# Fitting a nanobody to the helices of a Frankiales protein

A protein surface that mixes greasy and polar side chains poses the same question at every position: should a binder offer a hydrogen bond, a charge or a nonpolar surface? Our target is the mycothiol-dependent maleylpyruvate isomerase metal-binding domain-containing protein from Frankiales bacterium. The site is largely helical, with alanines and leucines set among histidines, arginines and aspartates, and loops along its margins.

The binder is a 112-residue nanobody, numbered sequentially along its chain. All structures and binding effects here are computed, not measured.

Target sequence: MSEEPVDLLRRESRSLVQRLRLWTPARWAAGAEPYGTRADLVRHLAQALADTAARLEGQPLRDLPRLDDLGVADQLAVVSDDLVRVRPAEHLTRAVTAHLLLHRRDLLGEDVPPGLAAALGLDDVVAAGTTICEESGRTPLGRT

Starting nanobody: EVQLVESGGGLVQAGGSLRLSCVASGIDVLLYEMAWYRQPPGNERDWVATIVLDSTYYADSVKGRFTVSRDNAKNTLYLQMNSLEPEDTATYYCWDRSRRIWGQGTLVTVSS

The predicted pose of the binder on its target:
């Protein structure tokens, strides 16, 4: 049975938020280049979701307030719920969900399930975390 | 099969502009976090800019001068480089963070 794209987005964002609410401060402070820390990675994701919702609503882009690390999961929840309410077109909803799942893979070290990856148009290599080329090992210059 | 092919590099005078392109095949660039990196001669690759959905992020050294954008219909990433400085001389790479794959690079040389 196919799930509506916006319902999948809602489920996957809430699942990620539930996992992140369990994180210790040390886990949030761990590295996630090029963003700096894992908290910064999630701040970046939250900002991208907020920007997406603002554009769909014809609103100006605004920087999200910078919260302490332990507030970042709730910020992600808020911006995810806002985007779900806007009901983006199917292709954009799938793109947002793909970004969420790839960030989840990076944050949690868990592969994207192949059936879910196929539903979103992700290829098997990206879904399984397989690297086609070696990463240079270069640390990005800085956080934004 | 996934390929990233950069183009648009060349020799330009300081203060000039260039637009780099990265044509992707085998992936939909909207679905992935895409970035530009650069490798100055004899140095390691440095992050330049990232695009995620509609959000863009820049290294401090290029803010206000460089703009990353995406054309979904052409499956192409762009880097508009204005007010170029000799320190911007590097090979520029398109990069897909999700697969950690690189294009072959395009050389930009900025003469003083």
């Amino acid at each position: 049975m196919s799930e509506e794209p916006v319902d999948l987005l809602r489920r996957e964002s809430r699942s990620l938020v539930q996992r992140l609410r369990l994180w210790t401060p040390a886990r949030w402070a761990a590295g996630a280049e090029p963003y700096g820390t894992r908290a910064d990675l999630v701040r970046h994701l939250a900002q991208a979701l907020a920007d997406t919702a603002a554009r769909l609503e014809g609103q100006p882009l605004r920087d999200l307030p910078r919260l302490d690390d332990l507030g970042v999961a709730d910020q992600l929840a808020v911006v995810s719920d806002d985007l779900v309410r806007v009901r983006p077109a199917e292709h954009l909803t799938r793109a947002v969900t793909a970004h969420l799942l790839l960030h989840r893979r990076d944050l949690l070290g868990e592969d994207v399930p192949p059936g879910l990856a196929a539903a979103l148009g992700l290829d098997d290599v990206v879904a399984a975390g397989t690297t086609i080329c070696e990463e240079s090992g270069r640390t990005p210059l800085g956080r934004t | 099969e996934v390929q990233l092919v950069e183009s648009g590099g060349g020799l330009v005078q300081a203060g000039g502009s260039l637009r780099l392109s990265c044509v992707a095949s085998g992936i939909d660039v909207l679905l992935y976090e895409m970035a530009w990196y650069r490798q100055p001669p004899g140095n390691e690759r440095d992050w330049v800019a990232t695009i995620v959905l509609d959000s863009t992020y820049y290294a401090d050294s290029v803010k206000g001068r460089f703009t990353v954008s995406r054309d979904n219909a052409k499956n192409t990433l762009y880097l508009q480089m204005n007010s170029l400085e000799p320190e911007d001389t590097a090979t520029y790479y398109c990069w897909d963070r999700s697969r950690r794959i690189w294009g072959q690079g395009t050389l930009v040389t900025v003469s003083s």

Initially, the nanobody's CDR1 loop lies against target A95, A98 and H99. CDR2 spans the helices carrying H44, A48, R55 and V96, while CDR3 reaches R105, D106 and I132. Each candidate is built from, and compared with, the best design so far, which we call the template.

## D54P/S55H/Y57F

Under D54P/S55H/Y57F, predicted binding is far worse. In the starting design, these CDR2 positions supply a salt bridge to target R55 and hydrogen bonds to target D51 and the H44 backbone. The mutant cannot be placed reliably on the target. Proline restricts the backbone and histidine needs more room than serine, but this candidate cannot tell us which mutation matters.

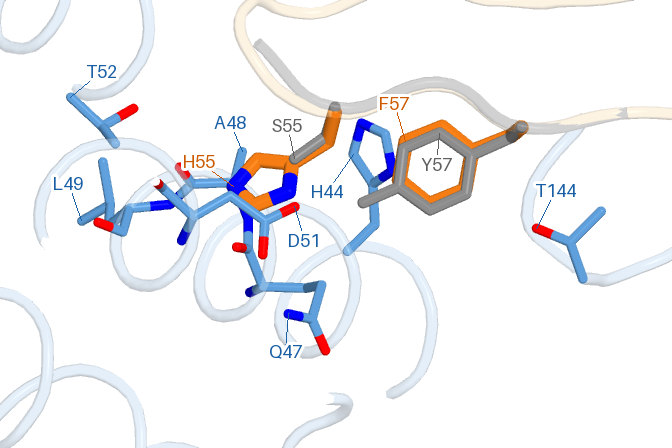
Y57F and S55H, overlaid on the template's pose near target H44, A48 and D51, with old side chains gray, new ones orange and target residues blue. Here and below, any dashes link polar atoms that lie close in one sampled model; some don't hold up in repeat predictions, and the text doesn't count them.

## Y57F

With Y57F alone, the binder is predicted to hold the target more firmly. Tyrosine rests against target H44 and hydrogen-bonds to its backbone. Phenylalanine gives up that bond, keeps the H44 contact and also meets target Q47. A hydroxyl must shed water to enter an interface, and this one may not repay the cost. Y57F joins the template.

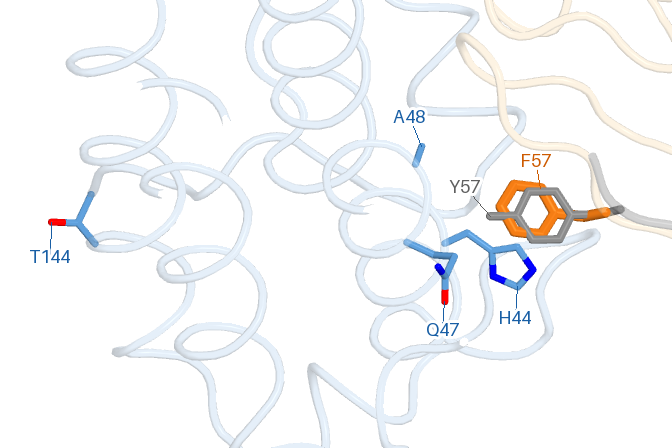
Y57F beside target H44, Q47 and A48.

## D54F

Next to the template, the D54F variant is expected to bind about equally well. Binder D54 touches target R55 and makes a backbone hydrogen bond to it. Phenylalanine instead spreads across target T52, R55 and L92, while binder R100 loses its salt bridge to target E135. Gains and losses may cancel, and the template keeps D54.

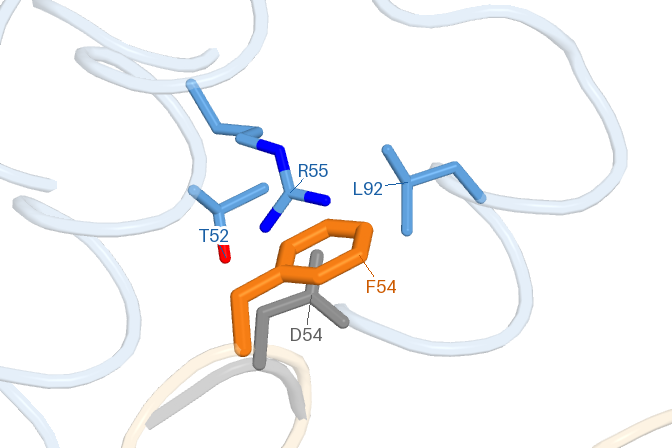
D54F with target T52, R55 and L92.

## L53H

Predicted binding with L53H worsens sharply. At this CDR2 position, leucine nestles against target A95, V96 and H99, whereas histidine reaches only A95. The nanobody shifts and picks up contacts elsewhere, but binder L30 and L31 both leave target A95. A flat, polar ring seems a poor substitute for leucine on this largely nonpolar patch.

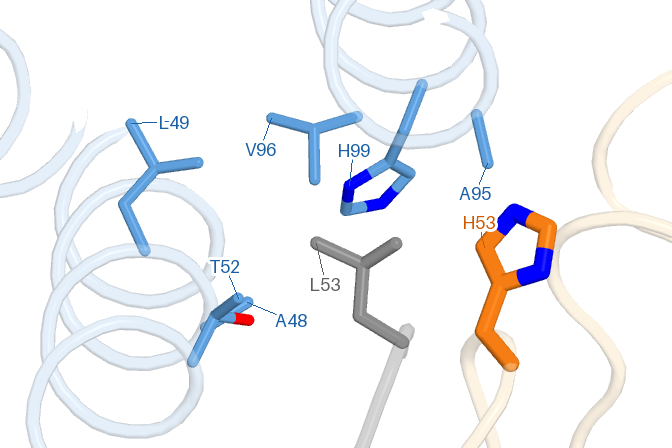
L53H among target residues including A95, V96 and H99.

## R100V

Introduce R100V and what you get is no real shift in predicted binding. This CDR3 mutation trades the salt bridge to target E135 for a contact with target T131, and binder R99 now touches target V126. The bridge appears dispensable, as charge pairs often are when water competes for both partners. The template is unchanged.

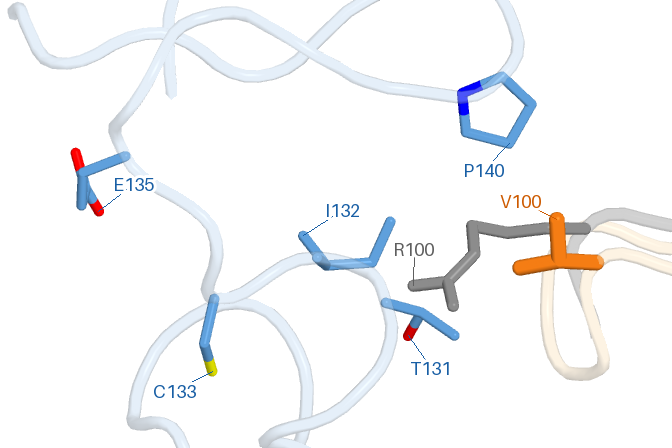
R100V near target T131 and E135.

## L30Y/Y32W/L53D

Under L30Y/Y32W/L53D, computed binding is much weaker, and no convincing complex emerges. In the template, CDR1's L30 lies against target H91 and A95, and Y32 against target L102 and L122. Both become bulkier, while L53D brings a charge to the patch around target V96. Burying a carboxylate there is a plausible problem, though its effect cannot be separated from the others.

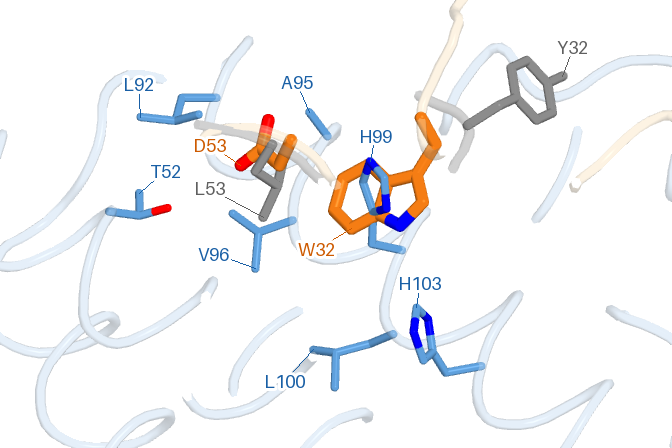
Y32W and L53D, overlaid on the template's pose near target A95, V96, H99 and H103.

## R100E

With R100E, the binder is predicted to hold the target about as firmly as before. Glutamate only grazes target T131 and P140. The salt bridge to target E135 goes, as does the one between binder R99 and target D124. Tolerance of a full charge reversal suggests that position 100 contributes little, and the template stays.

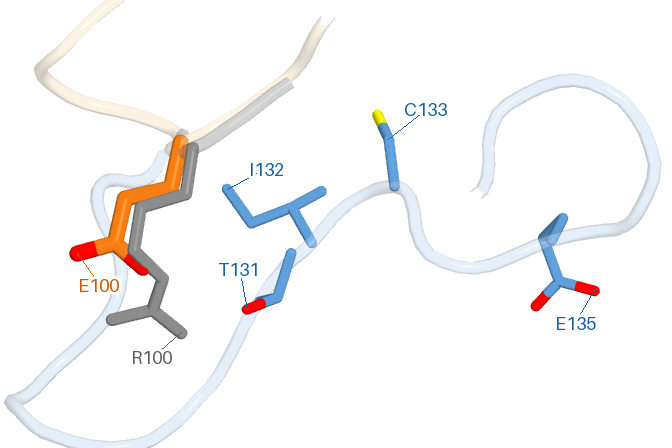
R100E near target T131 and E135.

## G26S/L31G/R100N

Next to the template, the G26S/L31G/R100N variant binds far worse in the prediction, with no dependable placement. Binder G26 has no consistent target contact, and the R100 salt bridge already looks optional. That makes L31G a suspect, since it removes the side chain covering target A95 and A98 and loosens CDR1. G26S could also distort that loop.

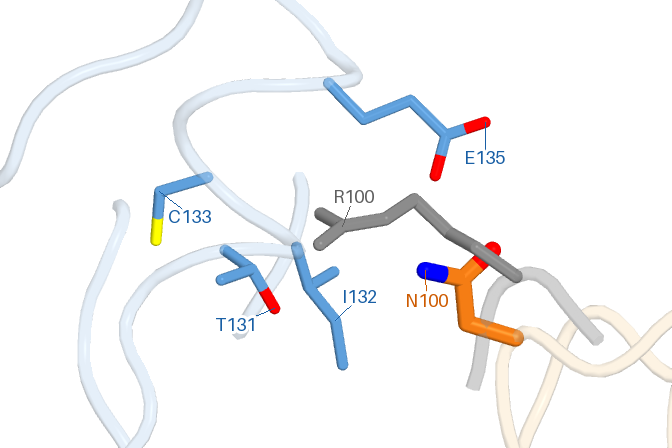
R100N, overlaid on the template's pose near target T131 and E135.

## T50Y

Modelled binding with T50Y worsens. Threonine in CDR2 just brushes the target loop at P34 and Y35, and tyrosine makes fuller contact with Y35. Elsewhere, CDR3 gains contacts with target V126, but binder Y32 leaves target L102 and binder R100 leaves target E135. The larger ring may gain its contact at the expense of the surrounding fit.

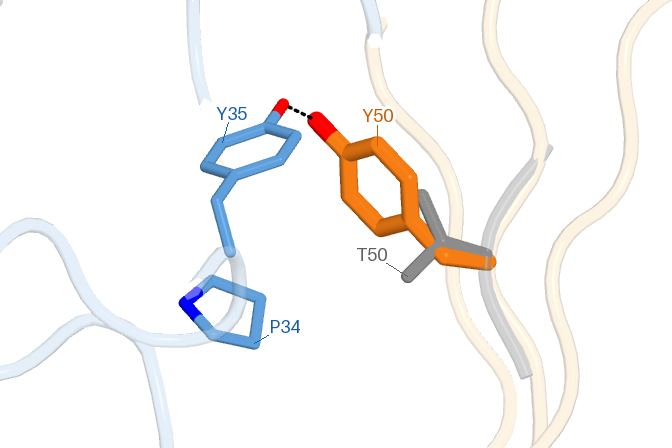
T50Y beside target P34 and Y35.

## L30T/R99K/R100L

Introduce L30T/R99K/R100L and the result is a steep decline in predicted binding, with the nanobody's position left uncertain. In the template, R99 pairs with target D124 and touches V125, while L30 contacts target H91 and A95 and hydrogen-bonds to H99 through its backbone. Lysine keeps the charge and position 100 has been tolerant, so L30T is a reasonable but unproven suspect.

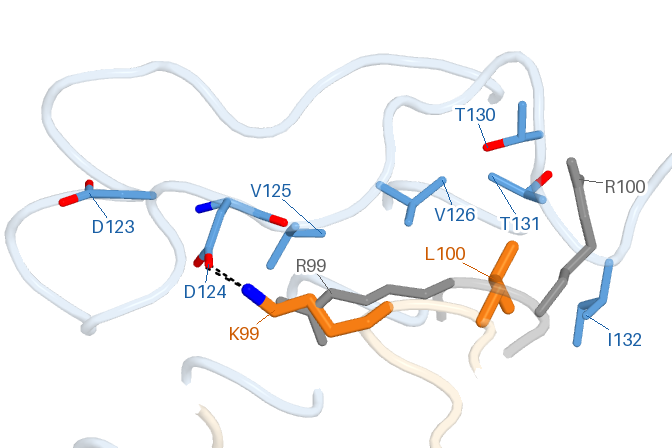
R100L and R99K near target D124, V125 and T131.

## S55I

Under S55I, predicted binding is far worse. Binder S55 sits against target A48 and hydrogen-bonds to target D51, and with isoleucine the model finds no trustworthy arrangement. This single mutation both removes a hydroxyl and adds branched bulk beside a helix. The position probably needs a small side chain, a partner for D51, or both.

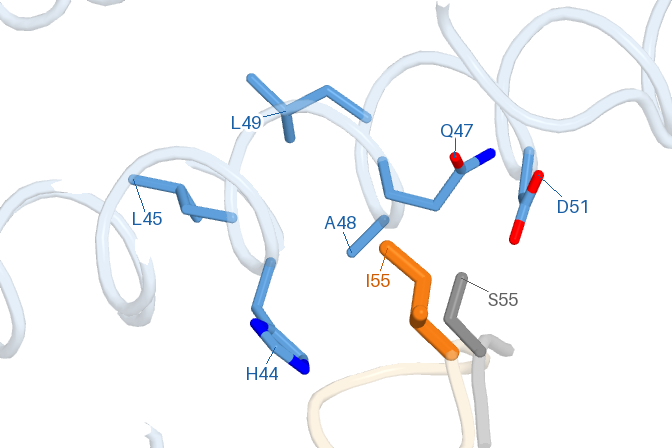
S55I, overlaid on the template's pose near target A48 and D51.

## F57H/R99H/R100K

With F57H/R99H/R100K, the binder is expected to hold the target about as firmly. Histidine at 57 keeps target H44 but loses Q47. Histidine at 99 only skims target D123 and V126, and K100 finds no lasting partner. The CDR3 salt bridges to target D124 and E135 thus seem expendable, at least in this combination. None of these mutations is carried forward.

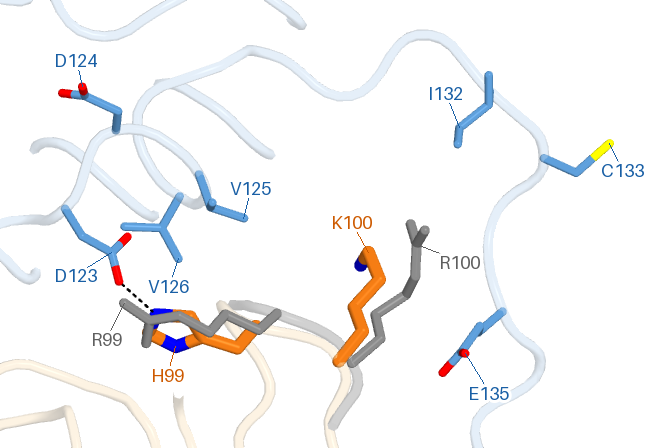
R100K and R99H near target D123, D124, V126 and E135.

## V52I

Next to the template, the V52I variant is predicted to bind better. Valine in CDR2 touches target A48 and H99, and isoleucine keeps both while reaching target H44. Hydrogen bonds also appear from binder D28 to target H91 and binder E33 to target H103, although the R100 salt bridge is lost. The extra carbon plausibly fills space between the helices. V52I joins Y57F in the template.

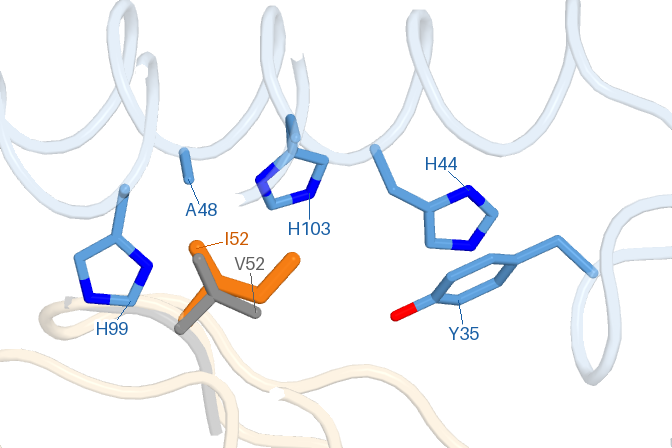
V52I among target H44, A48, H99 and H103.

## F57Y

Predicted binding with F57Y worsens. The restored tyrosine keeps contact with target H44 and Q47 and adds hydrogen bonds to the backbone at H44 and A48, while binder W95 meets target E135. The contacts alone do not explain the decline. Still, the preference for phenylalanine now holds in another background, consistent with a hydroxyl that costs more than it returns.

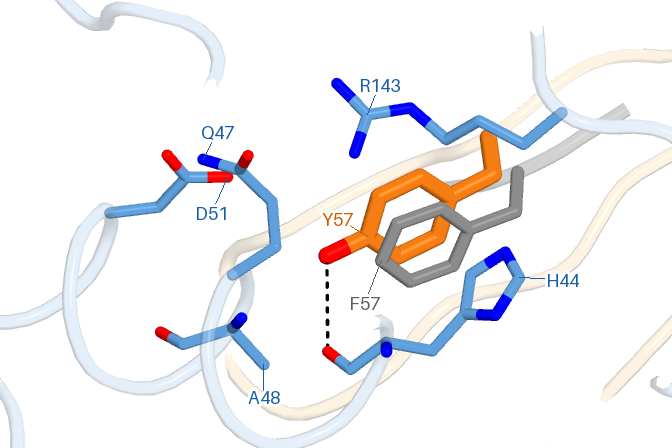
F57Y beside target H44, Q47 and A48.

## L30N/L53Q/F57I

Introduce L30N/L53Q/F57I and the prediction is a large decline in binding. N30 loses steady contact with the target, Q53 swaps leucine's nonpolar contacts for a hydrogen bond to target H99, and I57 keeps target H44 but not Q47. The nanobody shifts, and binder D28 leaves target H91. Stripping nonpolar surface from the target's A95 helix is a likely cause, but no mutation is isolated.

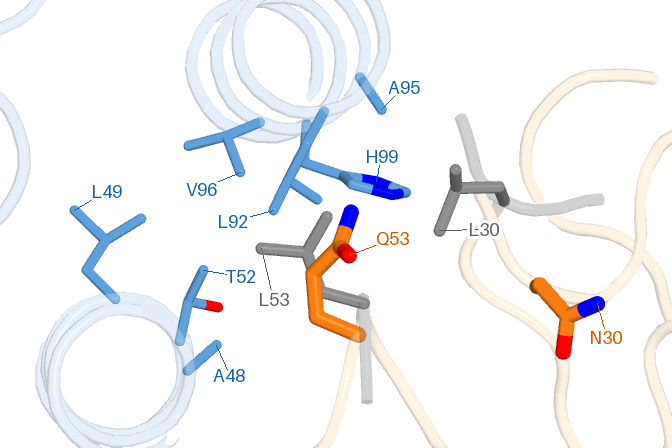
L53Q and L30N near target A95, V96 and H99.

## F57N

Under F57N, computed binding is worse. Asparagine touches and hydrogen-bonds to target H44 but no longer reaches Q47. Binder I52 also loses target H44, and the hydrogen bonds from binder D28 to target H91 and from the L31 backbone to target H99 disappear. A small amide apparently cannot replace the ring's broad surface.

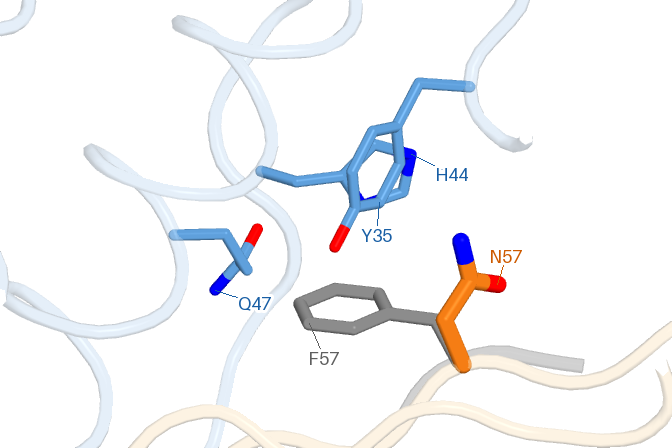
F57N near target Y35, H44 and Q47.

## L31F/E33P/D54F

With L31F/E33P/D54F, the binder is predicted to hold the target more firmly. In CDR1, F31 exchanges leucine's contact with target A98 for H91 and R94, keeping A95 and the backbone hydrogen bond to H99. P33 gives up glutamate's hydrogen bonds to target Y35 and H103 and rests against H99. In CDR2, F54 again covers target T52, R55 and L92.

The nanobody shifts, so that binder I52 trades target H44 for H103, the Y32 backbone bonds to target H99, and binder R97 bonds to target Y35. Broader nonpolar contact and a stiffer CDR1 may both help, though this comparison cannot divide the credit. All three mutations enter the template.

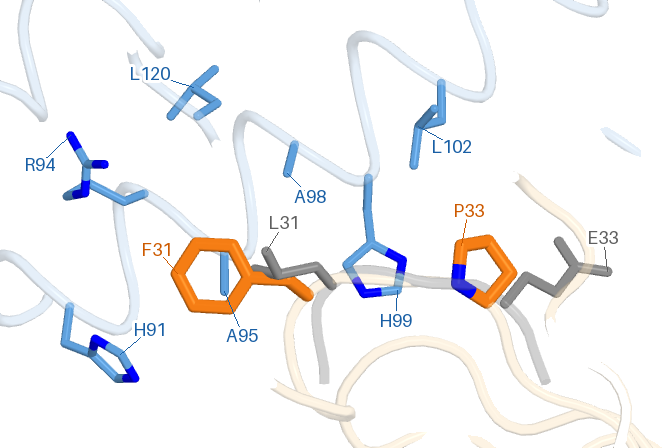
L31F and E33P near target H91, R94, A95 and H99.

## F31L

Next to the template, the F31L variant is expected to bind worse. Leucine keeps target A95 and the backbone hydrogen bond to H99, but loses H91 and R94. Binder L30 also loses its bond to target H99, and binder R100 comes close to the like-charged target R105. This reversion isolates a contribution from F31 in this background, probably because its ring covers more of the helix. The template keeps F31.

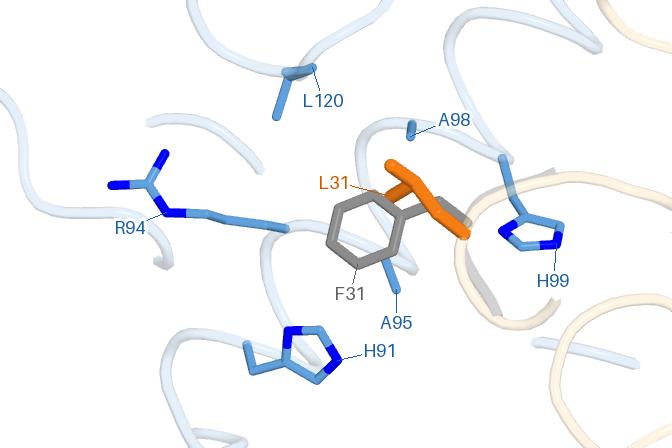
F31L beside target H91, R94, A95 and H99.

## The final design

The best design overall carries L31F/E33P/V52I/D54F/Y57F. It is predicted to bind far better than the starting nanobody, and its interface is modelled with confidence.

Final sequence: EVQLVESGGGLVQAGGSLRLSCVASGIDVLFYPMAWYRQPPGNERDWVATIILFSTFYADSVKGRFTVSRDNAKNTLYLQMNSLEPEDTATYYCWDRSRRIWGQGTLVTVSS

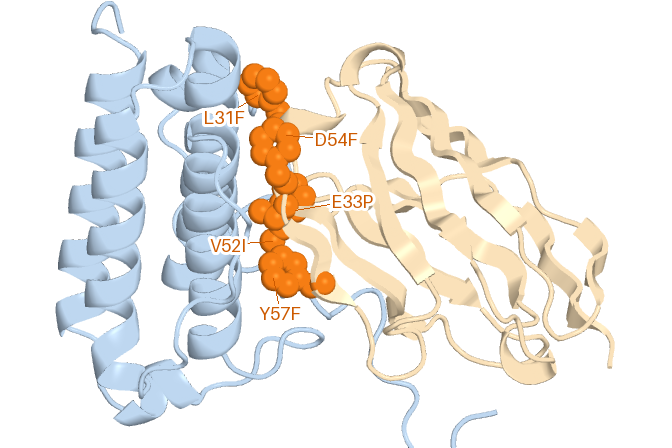
The final complex, with the target pale blue, the binder pale orange and side chains that differ from the start shown as orange spheres.

## What this target wants from a binder

The predictions favor nonpolar coverage of the target helix running from H91 to H103. Binder F31 supplies an aromatic face, L53 an aliphatic side chain against target A95 and V96, and I52 a bridge from target A48 to H99. CDR1 backbone hydrogen bonds to target H99 accompany this packing. Binder L30 and Y32 are sensible to keep, though neither is tested alone. P33 and F54 belong to the favored combination without demonstrated benefits of their own.

Along the target helix bearing H44 and D51, the predictions favor phenylalanine at binder position 57 over tyrosine or asparagine, with histidine tolerated in one combination. Position 55 appears to need a small polar residue such as serine. In CDR3, position 100 accepts very different side chains, and the salt bridges from 99 and 100 seem to add little.

The predictions argue against polar replacements for binder L53, extra bulk at binder positions 50 and 55, and giving up a well-seated ring at 57 merely to gain a hydrogen bond.